Engineer: The target is medium-chain specific acyl-CoA dehydrogenase.

Target sequence: MRASEYGLDTHYDRIQDEVRAVLDGVAPEDREPTGGRLSPLLVKAFAESNLSEHMVAARHGGRTETIDPLAVCVIREALMNSSSQLDALFSLQGIGSYALSRAGHPEVQQHWLPRIARGEALAAMALTEPHAGSDLKSITTTMHEDGDDLVISGHKNYISHASVADVITVFVREGEGYSLAVVPARTPGLRIEDGPTLIAPHEVSDLYFDEVRVPRSHRIGAPGEAFEHVLATLTVFRASVAGSAVGLAQAALDTALEHCVTREQFGRPLWKLGAVGALLADCAGEVEMARLLAYRAAGRAKAGSPDALDYSSMAKLATTEIACRVVDRCLQTMGRFGLEAEGHMAQLYLIARPLRIYEGANEVLRLGVARYLVGAR

Starting binder: SVLEDLAKNSGMSEKEVLEEQLFDLFVSAFAPIGYASGMTFDEIFESVRKMVDDMTEEHMKLKRKKKS

Computed backbone of the complex, before any changes:
Amino acid sequence: MRASEYGLDTHYDRIQDEVRAVLDGVAPEDREPTGGRLSPLLVKAFAESNLSEHMVAARHGGRTETIDPLAVCVIREALMNSSSQLDALFSLQGIGSYALSRAGHPEVQQHWLPRIARGEALAAMALTEPHAGSDLKSITTTMHEDGDDLVISGHKNYISHASVADVITVFVREGEGYSLAVVPARTPGLRIEDGPTLIAPHEVSDLYFDEVRVPRSHRIGAPGEAFEHVLATLTVFRASVAGSAVGLAQAALDTALEHCVTREQFGRPLWKLGAVGALLADCAGEVEMARLLAYRAAGRAKAGSPDALDYSSMAKLATTEIACRVVDRCLQTMGRFGLEAEGHMAQLYLIARPLRIYEGANEVLRLGVARYLVGAR
Amino acid sequence: SVLEDLAKNSGMSEKEVLEEQLFDLFVSAFAPIGYASGMTFDEIFESVRKMVDDMTEEHMKLKRKKKS
């Protein structure tokens, strides 16, 4: 569906064409690998594309004066429609580099941001740390100054795409506060090791920092500034998660439609069976509602609206619930074929189910939406 | 600052904004790790809430020191 048919500027139709060109360079069977490992083929296709230009401001070699949250949303929708791994590669270019764009030292920005914009460098974000037993631990990765260097020691786990990252933004405790630091992936003392295999085709790693040294210029902003840059990153990128969920829901609908139009029983296409047609119609309506919510939230983020984050949370909540419902219903229309473990619908089911858990705990998002509704009175 | 702007626009204090936004972020980030460690969702909520409250208090204490 063309972005302009939803009232967006025709510029976004051309952005959809950019994504289609990348996907056309990858055979359909290669777009969604199984087994939880990053596909080297998809990493290469992403790196050679121009999509990373949308994640970097023009002053640093990117596309637009400021990052356009609506463009990011449209790109993520189009990518997730065919490839969850390409969507994640794209998303991490922004999430992993935005703090550097915002407040990094000019020499560090000059080195990394043009390369990120050209897909010559891949970015990641290292936030999470291991748990012992049944307790979540406080952040224990620390950073301190030692002469002209910053020294980092600790352990990060479940770090998306660190195995292919060239540069990592690392969340650390520094003194009485929290800071972000830019750490090149090949810095001595940093080890990147495979993490667990997940049910979705999404690779994670463990990162071990053994007195890793970087220049003092690698701190992003002043000591203790981590949360300002994290909040800024959320205001730009949160709405795009809703775009990703819409892309997934559309993929399920497209898969079910192809099956139900081409598959016949007793001389009739499946969609002409009353119950099948009704489920497809309901799914189509929900996908349309989800898309409009995602575009509204991303549009408010683009505009800098005071309530943009609240609308982003509402859109993510609604679109991920819709995506799970649409995949479940579309699987139902395919009968036994939707249950085949190596089938595309089964892959979409595995990708969709975690969206209510991994990429935003919807129970938490409901609390924030409720707070917004009460305050907006 | 972004924190100040979000507080103004929502009518919440800066502390409340951090508590809400960091809780949202960290639950999303830590839920898979908590489940892999055998935690229930309620246990993940409580542990993340405690972590976020501690981080928020540390940040606000540092910010008050810089203003004095």

Analyst: Every structure and outcome here is computed rather than measured.

Engineer: The first round changes the binder's serine 10 to lysine, leucine 22 to lysine and serine 37 to glycine. What happens?

Analyst: This is expected to reduce affinity sharply, and the binder cannot be placed reliably. The serines only grazed the target, while Leu22 lay against its Phe227. Charge at that hydrophobic contact may be costly, though no mutation is isolated.

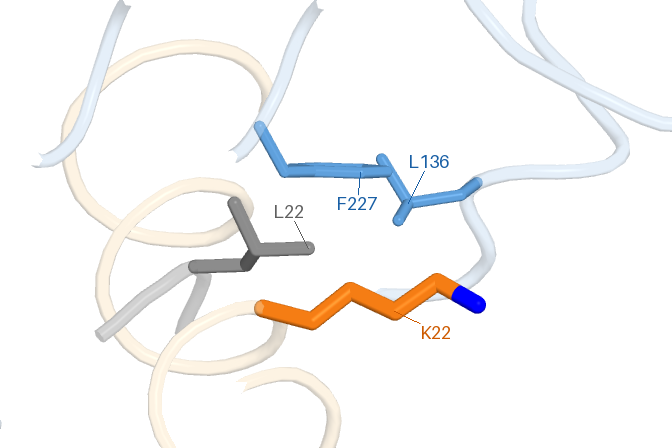
Leucine 22 to lysine near target Leu136 and Phe227, with the old side chain gray, the new orange and target residues blue. These views use one predicted model apiece and draw its polar contacts as dashes; the text counts only contacts that most of the models share.

Engineer: What about leucine 25 to lysine, valine 27 to isoleucine and isoleucine 44 to valine?

Analyst: They are strongly disfavored by the calculation, again leaving the placement uncertain, so the start remains the incumbent. Leu25 met target Leu127, Val27 met target Val364, and Ile44 was peripheral. Lysine in a nonpolar patch is a plausible culprit.

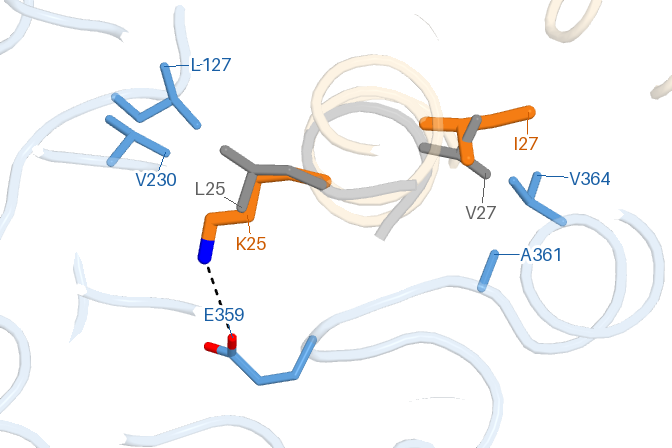
Leucine 25 to lysine and valine 27 to isoleucine, near target Leu127 and Val364.

Engineer: And leucine 62 to tyrosine, in the third helix?

Analyst: It is predicted to be very harmful, with no dependable binding arrangement. Leu62 only brushed target Glu176, Gly177 and Gly224, which doesn't explain the loss.

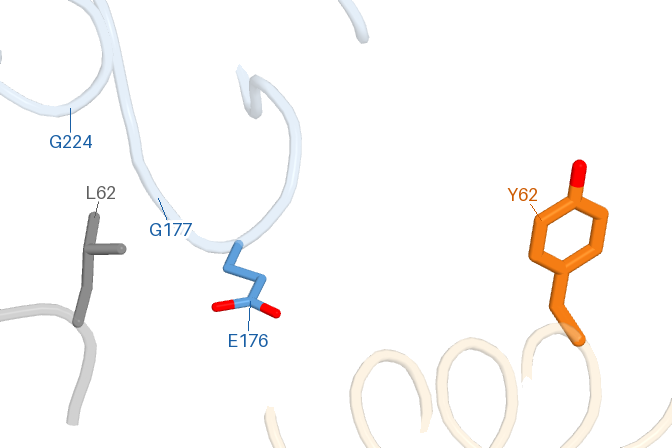
Leucine 62 to tyrosine, overlaid on the earlier pose, near target Glu176, Gly177 and Gly224.

Engineer: How does phenylalanine 23 to lysine fare, in the second helix?

Analyst: It is expected to hurt. The ring rested on target Val364, which lysine hardly reaches, and binder Ile33 loses target His131. That valine seems to prefer a hydrophobic partner.

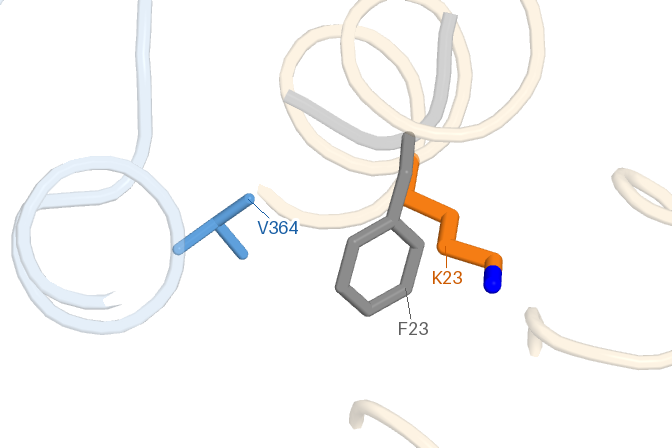
Phenylalanine 23 to lysine beside target Val364.

Engineer: Serine 28 to alanine, in the same helix?

Analyst: That is predicted to be helpful and gives a new incumbent. Serine skimmed the target from Ile357 to Ala361, whereas alanine settles against Tyr358. Shedding a hydroxyl with no evident partner probably suits this spot.

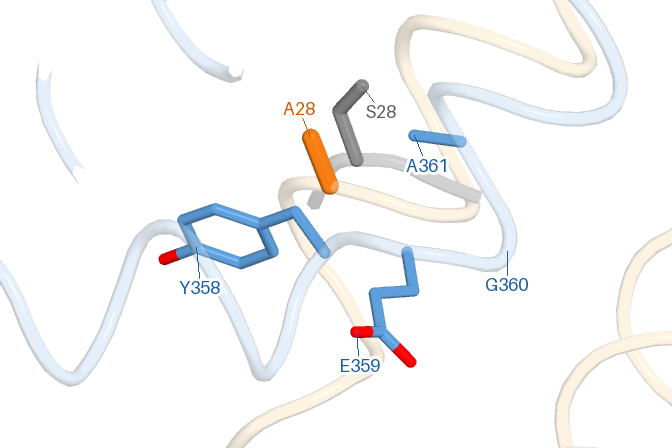
Serine 28 to alanine beside target Tyr358 through Ala361.

Engineer: What about valine 27 to leucine, phenylalanine 30 to glutamine and leucine 62 to tyrosine?

Analyst: The result is expected to be a stronger binder, and all three carry forward. Leu27 keeps valine's contact with target Ala361. Gln30 gives up target Leu136 but hydrogen-bonds to His131 and the Glu129 backbone, satisfying polar groups that phenylalanine cannot. Tyr62 now lies along the target's Glu176 loop and hydrogen-bonds to the Pro223 backbone. The credit can't be divided.

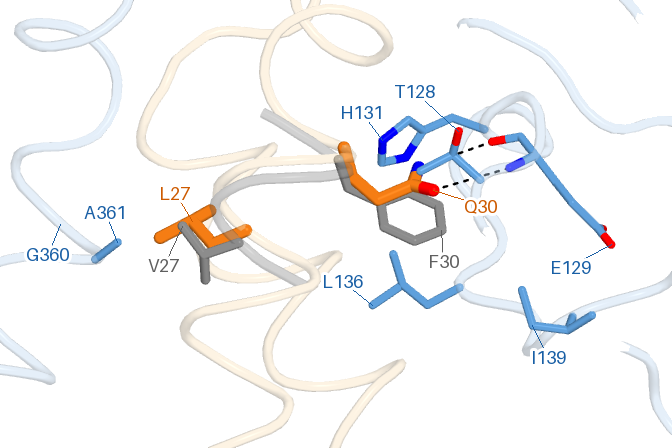
Phenylalanine 30 to glutamine and valine 27 to leucine, near target Glu129, His131 and Ala361.

Engineer: And phenylalanine 23 to lysine on this incumbent?

Analyst: It is again disfavored by the calculation. Lysine does reach target Val364 this time, so contact alone seems insufficient; its flexible, charged chain is probably a poor substitute for the ring.

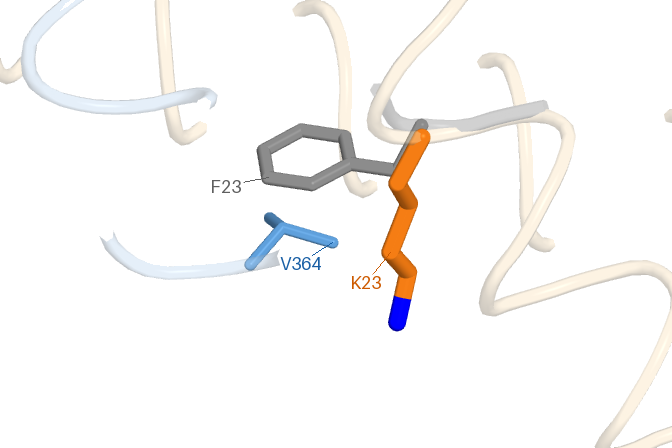
Phenylalanine 23 to lysine next to target Val364.

Engineer: What does alanine 31 to isoleucine do?

Analyst: It is expected to hurt badly. This second-helix position trades target Tyr358 for Ile357. Binder Asp24 loses its salt bridge to target Lys316, and binder Gln30 and Ile33 slip off target Thr128. The extra bulk may shift the helix in this setting.

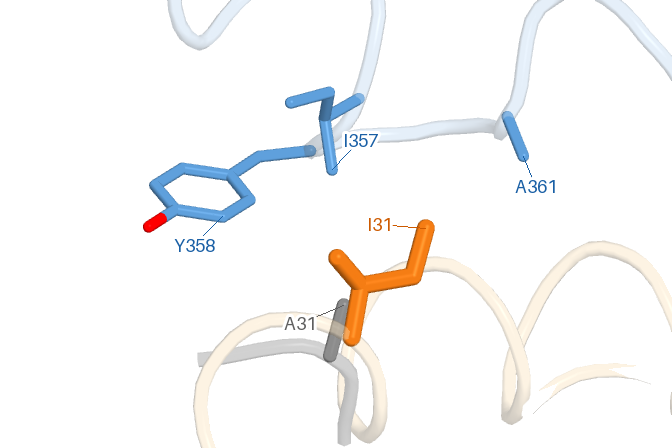
Alanine 31 to isoleucine near target Ile357, Tyr358 and Ala361.

Engineer: Suppose alanine 29 to leucine, alanine 31 to isoleucine and serine 37 to glutamine come together.

Analyst: They are expected to enhance affinity, and the incumbent takes all three. Leu29 sits against target Thr128, which alanine only grazed, and Ile31 again meets target Ile357. Gln37 reaches further than serine, touching target Pro130 and hydrogen-bonding to the His131 backbone. These longer side chains may steady the helix enough to accommodate isoleucine.

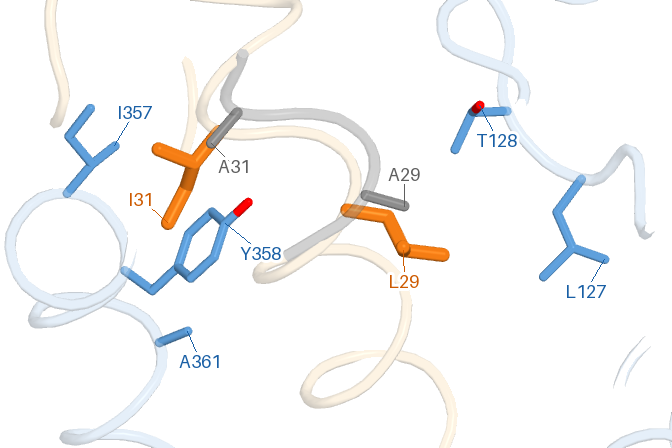
Alanine 31 to isoleucine and alanine 29 to leucine, near target Ile357 and Thr128.

Engineer: What if we revert tyrosine 62 to leucine?

Analyst: That is predicted to be harmless but no gain, so tyrosine stays. Of its target contacts, leucine keeps only Glu176. Binder Lys66 takes over the hydrogen bond to the target's Pro223 backbone, perhaps compensating.

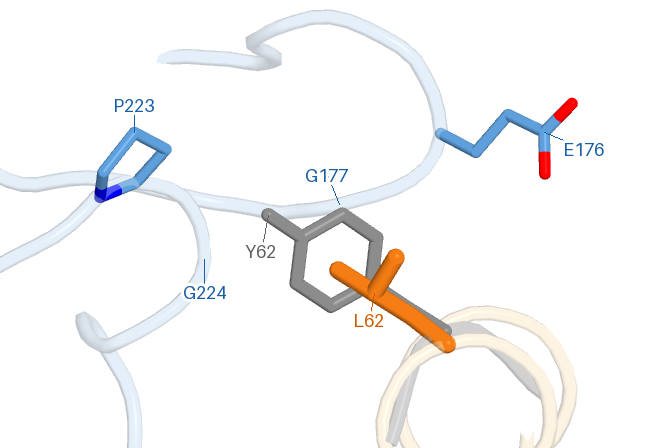
Tyrosine 62 to leucine near target Glu176, Gly177, Pro223 and Gly224.

Engineer: How about leucine 6 to asparagine, asparagine 9 to isoleucine and glutamate 20 to glutamine?

Analyst: This is expected to be a much weaker binder. In the first helix, Asn6 loses target Leu231, while Ile9 adds target Asp307 and Tyr372. In the second, neutral Gln20 forfeits the salt bridge to target Arg371. The lost hydrophobic and charged pairings may outweigh the additions.

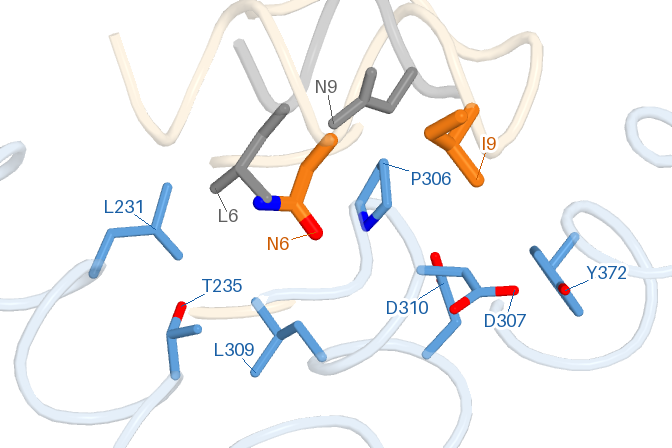
Asparagine 9 to isoleucine and leucine 6 to asparagine, near target Leu231, Pro306, Leu309 and Tyr372.

Engineer: And alanine 28 to serine, glutamine 37 to serine and tyrosine 62 to leucine?

Analyst: The set is predicted to be harmful. Ser28 returns a hydroxyl near target Tyr358, Ser37 lets go of target Pro130 and His131, and Leu62 makes only glancing contact. Since Leu62 alone made little difference, the serines are likelier causes.

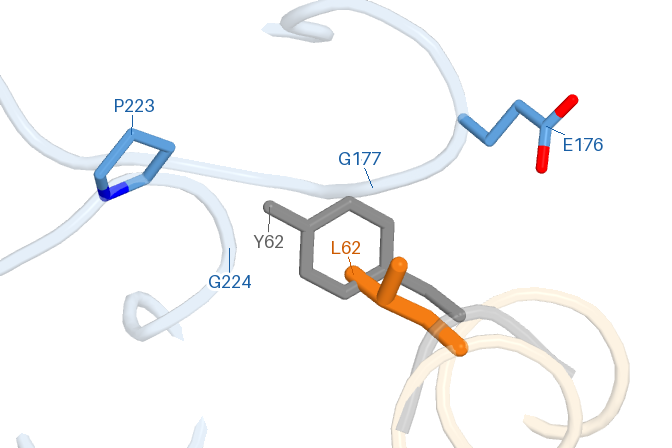
Tyrosine 62 to leucine beside target Gly177, Pro223 and Gly224.

Engineer: What about glutamine 21 to glutamate, alanine 28 to serine and glutamine 30 to tyrosine?

Analyst: Together they are expected to reduce affinity. Glu21 turns a hydrogen bond with target Arg238 into a salt bridge, but Tyr30 loses target His131 while keeping Thr128 and the Glu129 backbone. That loss, or the hydroxyl of the loosely touching Ser28, could be responsible.

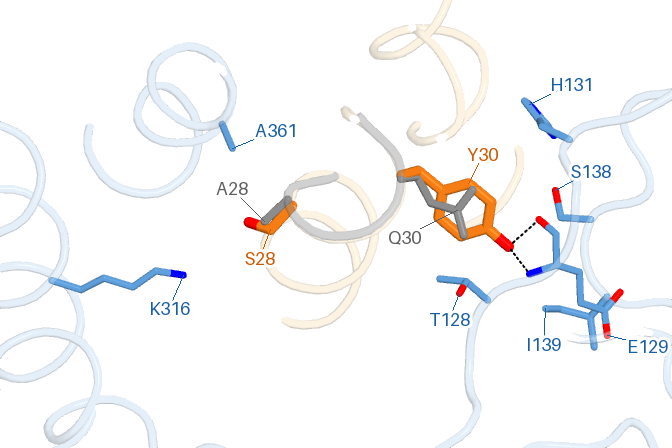
Glutamine 30 to tyrosine and alanine 28 to serine, near target Glu129, His131 and Ala361.

Engineer: Aspartate 24 to valine, glutamate 58 to tyrosine and tyrosine 62 to methionine?

Analyst: The calculation strongly disfavors them. Val24 touches target Val364 but abandons salt bridges to Arg238 and Lys316. Tyr58 swaps a salt bridge with target Lys137 for a hydrogen bond to Arg173, and Met62 keeps only target Glu176. Stripping acids from these basic partners probably matters, though the mutations are inseparable.

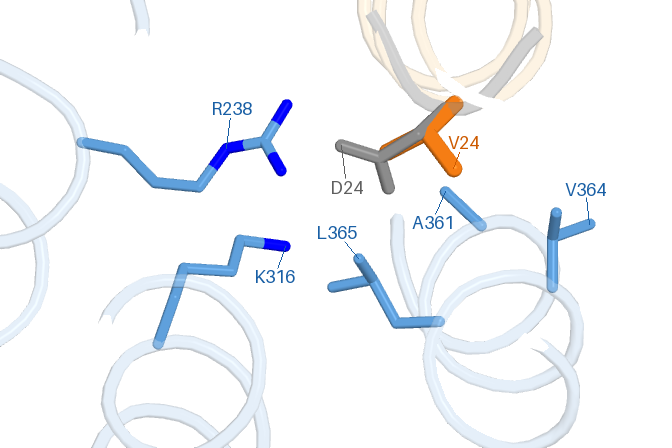
Aspartate 24 to valine near target Arg238, Lys316, Val364 and Leu365.

Engineer: Which design comes out best?

Analyst: The incumbent from round nine, carrying Leu27, Ala28, Leu29, Gln30, Ile31, Gln37 and Tyr62. It is predicted to bind far better than the start, with a confidently modelled interface.

Final binder: SVLEDLAKNSGMSEKEVLEEQLFDLFLALQIPIGYAQGMTFDEIFESVRKMVDDMTEEHMKYKRKKKS

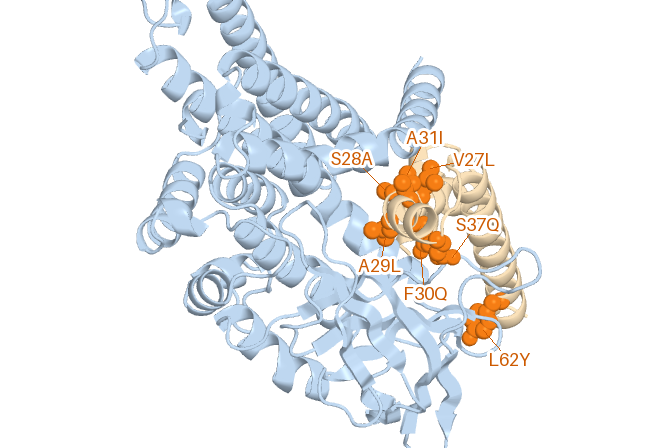
The final complex, with the target pale blue, the binder pale orange and changed side chains as orange spheres.

Engineer: So what does this target want?

Analyst: The predictions favor hydrophobic side chains at binder positions 6, 22 and 23, facing target Leu231, Phe227 and Val364, and a small alanine at 28. They favor glutamines at 30 and 37 for the target's His131 loop, and acids at 20, 24 and 58 for its arginines and lysines. Much of this evidence comes from combined mutations.

Ile31 is favored only alongside Leu29 and Gln37, while position 62 takes tyrosine or leucine in the final design. The predictions argue against lysine at 23, probably also at 22 and 25, against serine at 28, and against removing those acids.